# Shaping a nanobody against a NIPSNAP domain protein

The target is a NIPSNAP domain-containing protein from Micrococcales: MIVEMTRFRVRPGAEERAAEWMNFLRSNPEAFRETLEPEQMYVETIFSEVLDSVMYLYWYSVQGEGRRSVLESEHWLDAKHLEFWRECIDPEFPPQELTPQVHMAPERVEAAMRPRG

The binder starts as this nanobody: QVQLVESGGGLVQAGGSLRLSCAASGFTETIYYMAWFRRAPGKEREFVAAIKWSSGRTFYTDSVKGRFTISRDHAKNTVSLQMNSLRPEDTAVYYCAASLTILRRFVEEFFDYWGQGTRVTVSA

Predicted starting complex, target first:
Amino acid sequence: MIVEMTRFRVRPGAEERAAEWMNFLRSNPEAFRETLEPEQMYVETIFSEVLDSVMYLYWYSVQGEGRRSVLESEHWLDAKHLEFWRECIDPEFPPQELTPQVHMAPERVEAAMRPRG
Amino acid sequence: QVQLVESGGGLVQAGGSLRLSCAASGFTETIYYMAWFRRAPGKEREFVAAIKWSSGRTFYTDSVKGRFTISRDHAKNTVSLQMNSLRPEDTAVYYCAASLTILRRFVEEFFDYWGQGTRVTVSA
């Protein structure tokens, strides 16, 4: 189980487009869900904040670990997601990875986040 | 000027090993993934392996798991692909690629920069 959180800076002036991006994801829950299982992405949560008038997006994920299969086919939502990414995320700002300290779930929940073979 | 330069290709017998290297230079933007793709004769370019630049987390296509190892050297801005137990079907031009985005799928359209390729030939 790999738990990650990464902070990205939104380009100055792209805040409204970033809000459209989040609305797009919320409006397409089945398509979004379809992109998660093939990549062993058990949880994906996106947080936002405005700090000192700068918008940031935080990507939280819980993923499978080890050497794993990677889907090589495109999904239309992933293509759209990449379009938004290029418009909204500031490439000049290095992504900031937070160090996980504690991650806990009930045993039954953790068992559901393991591949069956 | 952004450049990715591959090296280490060559001719090798089946069961042999090669190590490919890719030097990255001229980046003013943050690299999120480095990857290797390959194109076999008569086939489309396909994903081989990737590494998340910051954490070193690795990803492999099924046909190379357990035989190939991708690694990185932050100090030299290089990524390497150690290829062991080579098979004739591993014969291809191998390309280094870099992505400036968080990727959910490793398809060539999502990679922003590409090297010119290095040829690997595996003889029976």

Residues are numbered sequentially along each chain, without an antibody numbering scheme. On the target, the site includes an acidic loop around V70 to E74, a helix carrying D78, L82 and W85, a proline-rich loop from P91 to E97, and strand residues such as F8, W59 and Q63. The binder's CDR1 meets the prolines, CDR2 reaches Q63 and E97, and CDR3 spans the helix and acidic loop.

Each round tests one substitution in the current lead, the best design so far. All structures and binding effects here are computed, and however plausible, none has been measured.

## Contacts across the three CDRs

What does T30I do in CDR1? Binder T30 rests against target P95 and shares a backbone hydrogen bond with target P91. Predicted affinity is about the same, so T30 stays. Isoleucine touches target P94 and P95 but lacks the hydrogen bond, perhaps an even trade.

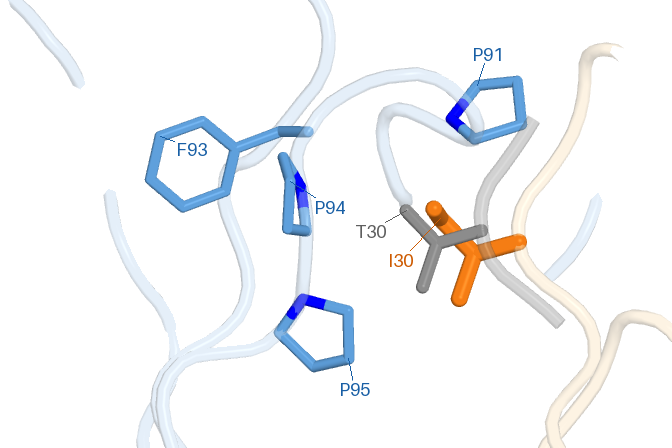
T30I near target P91, P94 and P95, with the old side chain gray, the new one orange and target residues blue. Here and below, any dashes link polar atoms that lie close in one sampled model; the text counts only contacts that most of the models share.

How does K52I fare in CDR2, where the lysine forms salt bridges with target E4 and E97? The modelled interface improves, and I52 joins the current lead. Isoleucine only grazes target E97, but binder R57 now pairs with target E4, and binder L103 meets target H81 and L82. These gains may outweigh the losses, which include binder Y32's contacts with target F8 and P95.

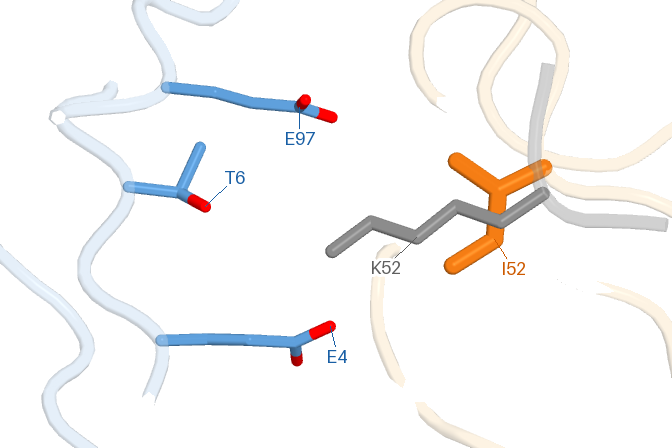
K52I beside target E4, T6 and E97.

What follows from I102K in CDR3? The isoleucine sits among the aromatic rings of target F8, W59 and W85. The calculation has no clear preference, and I102 is kept. Lysine touches the same rings, probably because the hydrocarbon part of its side chain can stand in for isoleucine.

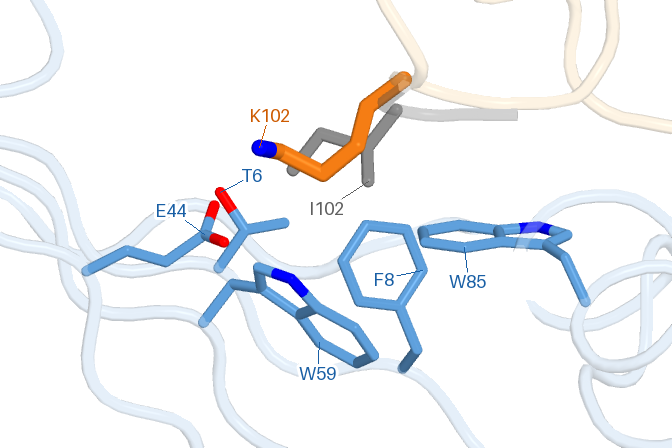
I102K among target F8, E44, W59 and W85.

How does the model respond to F106D? Binder F106 lies against target V70 and makes a backbone hydrogen bond with target L71. The variant is far less likely to bind, by the model, and is set aside. No reliable bound arrangement emerges, but a short, charged side chain plausibly suits neither the nonpolar valine nor its acidic surroundings.

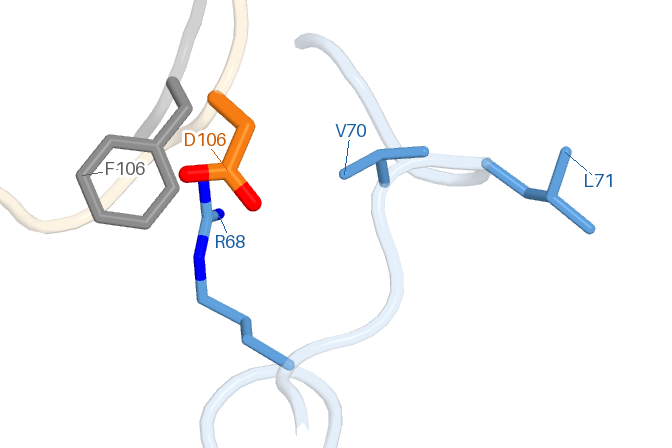
F106D with target R68, V70 and L71.

Does T28D matter in CDR1, where the threonine only brushes target E92? Predicted affinity is essentially unchanged, and T28 remains. Aspartate makes equally slight contact, which suggests a peripheral position. Elsewhere, binder R104 loses a salt bridge to target E39 and binder F106 loses contact with target V70, at no evident cost.

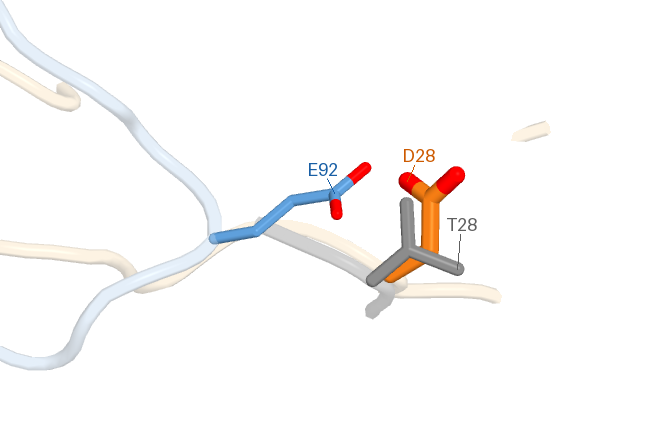
T28D next to target E92.

What happens with R57P in CDR2? The arginine touches target I2, pairs with E4 and hydrogen-bonds to Q63, though it lies near the target's positive R68. The calculation strongly disfavors proline, so R57 stays. The model cannot place this variant with confidence. Proline lacks arginine's reach and polar groups, and it may also distort the loop.

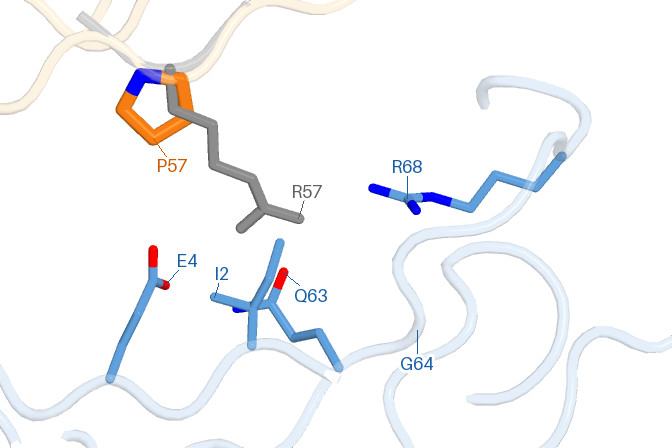
R57P laid onto the current lead's pose, near target I2, E4, Q63 and R68.

What does T30L bring? In the current lead, T30 contacts target P94 and P95 and keeps its backbone bond to P91. The modelled interface deteriorates sharply, and leucine is dropped. It still touches target P94 and P95, but the bond goes, as do binder L103's helix contacts, while binder R104 gains others. Isoleucine loses the same bond without penalty, so the difference may lie in the branching next to the backbone that it shares with threonine.

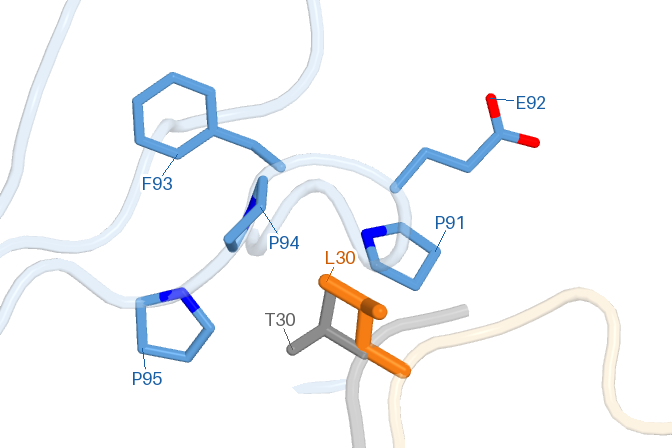
T30L along the target loop from P91 to P95.

## The target's helix and the region around Q63

How does F110W play out in CDR3, where phenylalanine leans on target D78 and L82? Predicted affinity is lower, and the current lead stands. Tryptophan keeps those contacts and adds a hydrogen bond to target E74. However, binder L103 leaves target H81 and L82, and binder F47 leaves target E72, so the larger ring may disturb the wider fit.

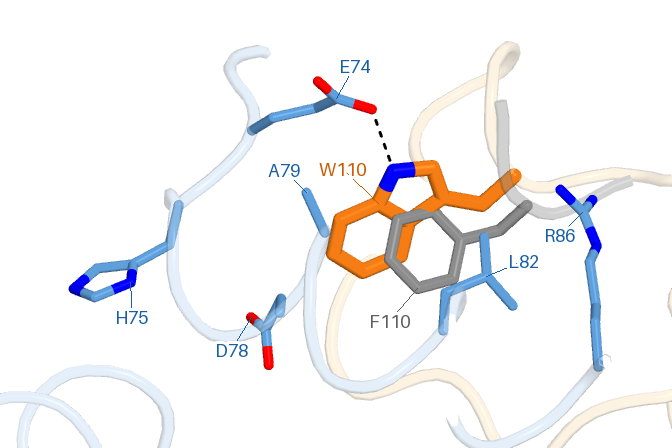
F110W beside target E74, D78 and L82.

What is the effect of R57W, which replaces the arginine that engages target I2, E4 and Q63? By the model, this variant is much less likely to bind, and R57 is retained. Its bound position is too uncertain to read contacts from. Taken with proline, the result suggests a need for arginine's long, charged, hydrogen-bonding side chain.

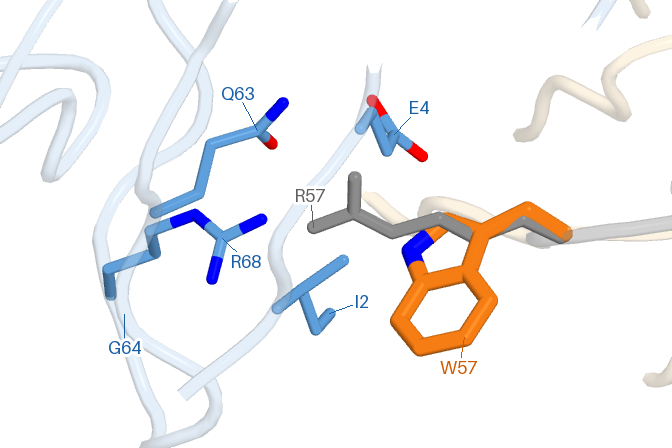
R57W laid onto the current lead's pose, near target I2, E4 and Q63.

What comes of T101S? Binder T101 sits against target L82 and W85. The calculation favors serine, and S101 is carried forward. With one methyl group fewer, it touches only W85, and binder R57 is no longer close to target R68. A smaller residue may let CDR3 settle more easily, though the contacts do not clearly explain the gain.

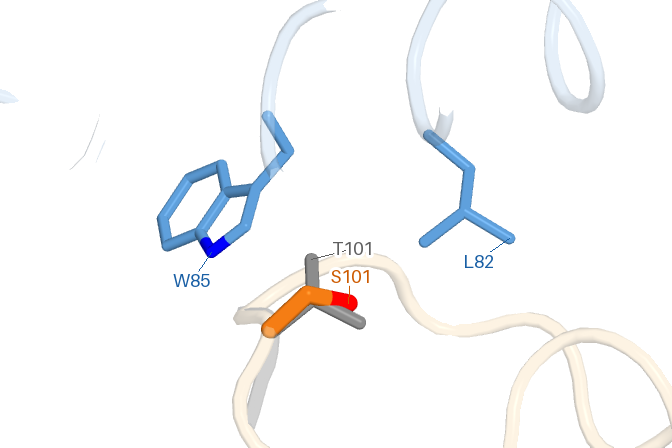
T101S against target L82 and W85.

How does F110Y compare, given phenylalanine's contacts with target D78 and L82? Predicted affinity is higher, and Y110 enters the current lead. The ring keeps those contacts, and the tyrosine adds hydrogen bonds to target E74 and the backbone of D78 and A79. Its hydroxyl probably supplies polar anchoring without tryptophan's bulk.

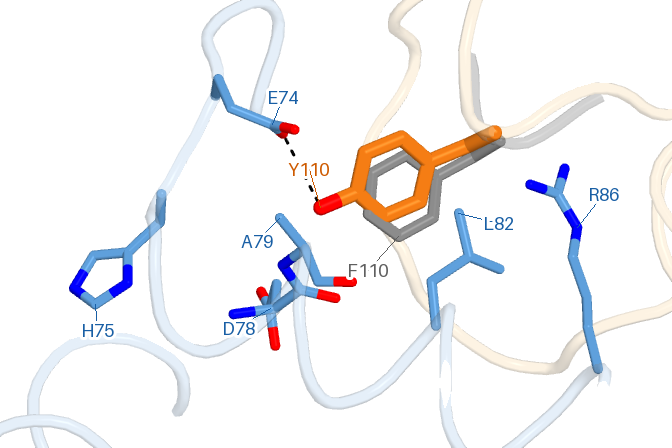
F110Y with target E74, D78, A79 and L82.

What does R104N change? Binder R104 lies along target E39 and hydrogen-bonds to target Q63. The modelled interface deteriorates, so arginine stays. Asparagine forms a hydrogen bond with E39 but has none with Q63. Its shorter reach and lack of positive charge beside an acidic residue are likely reasons.

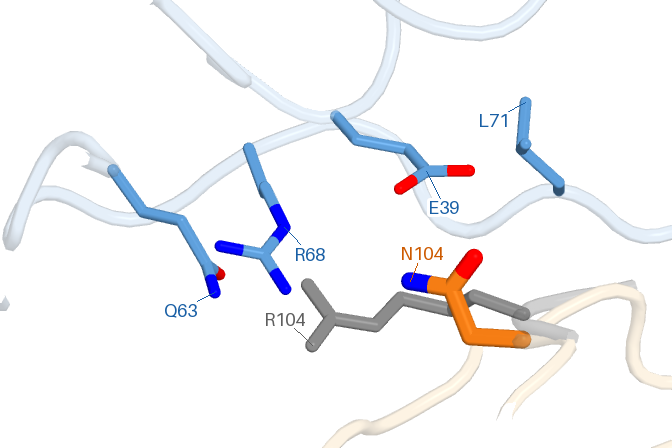
R104N near target E39 and Q63.

Where does S101F take the design, when the serine touches only target W85? Predicted affinity is far lower, and S101 is kept. Phenylalanine reaches target L82, W85 and R86, and new salt bridges form elsewhere, but binder I102, L103 and R104 lose target W59, H81 and Q63, respectively. Serine ranks above threonine and far above phenylalanine, which suggests that bulk here displaces the neighboring residues.

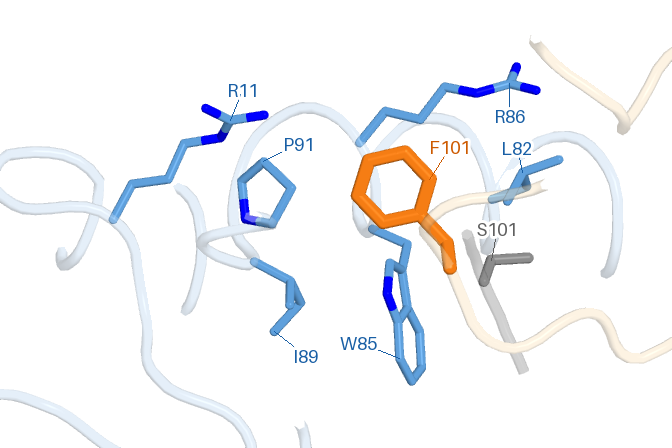
S101F beside target L82, W85 and R86.

## Along the target's acidic loop

What results from F106V, at the residue that covers target V70 and bonds to the backbone of L71? Valine is heavily disfavored by the calculation and is not adopted. Both interactions persist, and it also touches target E72. Yet binder R104, E109 and Y110 lose hydrogen bonds to target Q63, R86 and E74, respectively, so the ring may help hold CDR3 in shape.

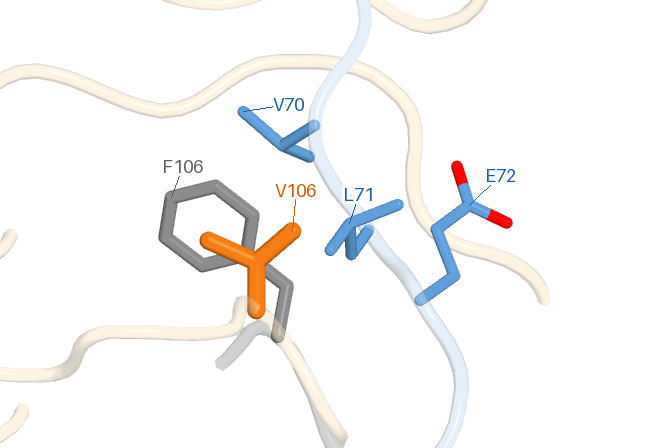
F106V against target V70, L71 and E72.

How does Y110V fare? The tyrosine contacts target L82 and hydrogen-bonds to target E74 and the helix backbone. The model rates the variant less likely to bind, so Y110 remains. Valine only skims target L82 and R86, and binder L103 shifts from target H81 and L82 to D78. Valine seems too short to fill the space, and its side chain cannot form hydrogen bonds.

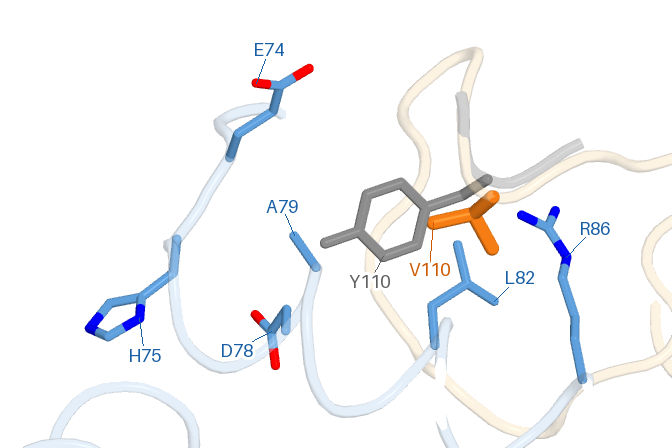
Y110V with target E74, D78, L82 and R86.

What about F106M, which puts a flexible, nonpolar chain where the ring meets target V70, beside the backbone bond to L71? The modelled interface deteriorates greatly, and F106 stays. Methionine preserves both local interactions, but binder I102, L103 and R104 lose target W59, H81 and Q63, despite new polar contacts elsewhere. With aspartate and valine also disfavored, the ring's shape appears to matter beyond its hydrophobicity.

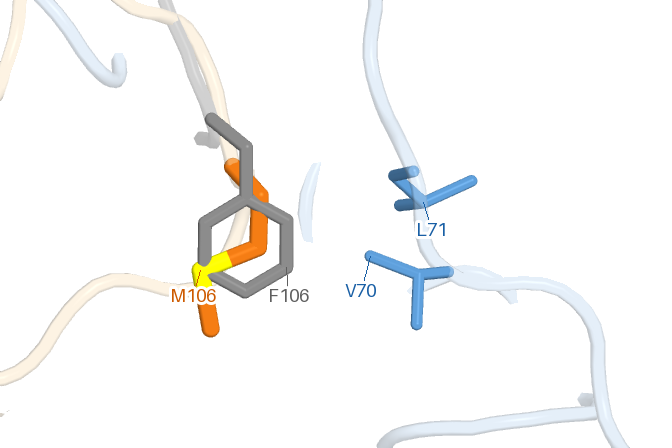
F106M next to target V70 and L71.

## The whole interface

The best design combines K52I, T101S and F110Y: QVQLVESGGGLVQAGGSLRLSCAASGFTETIYYMAWFRRAPGKEREFVAAIIWSSGRTFYTDSVKGRFTISRDHAKNTVSLQMNSLRPEDTAVYYCAASLSILRRFVEEYFDYWGQGTRVTVSA

Its predicted affinity is far higher than that of the start, and its interface is modelled with moderate confidence.

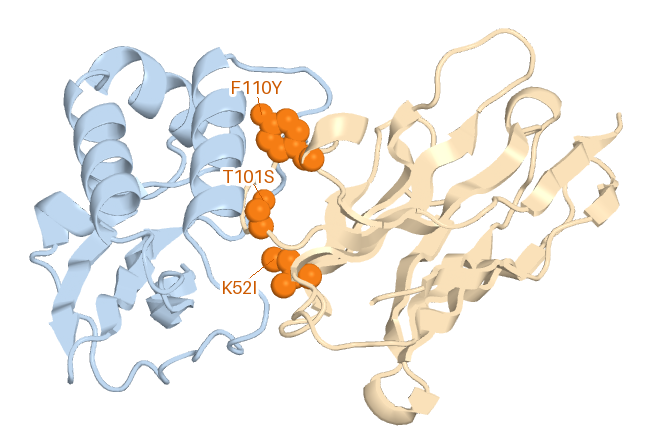
The final complex, with the target pale blue, the binder pale orange and the K52I, T101S and F110Y side chains as orange spheres.

The predictions favor a binder whose CDR3 carries most of the interface. They prefer phenylalanine at 106 against target V70, tyrosine at 110 between target E74 and the helix, and a small serine at 101 beside target W85. Binder position 102 accepts isoleucine or lysine among the target's aromatic rings. Binder R105 and D112 form modelled salt bridges with target D78 and R86, though no round tests them.

Near target Q63, the predictions favor arginine at binder positions 57 and 104. They prefer isoleucine to lysine at 52, and threonine or isoleucine at 30. They argue against leucine at 30, proline or tryptophan at 57, bulk at 101, asparagine at 104, loss of the ring at 106, and tryptophan or valine at 110. Several disfavored substitutions keep or add local contacts, so each is best judged by what also happens to the rest of CDR3.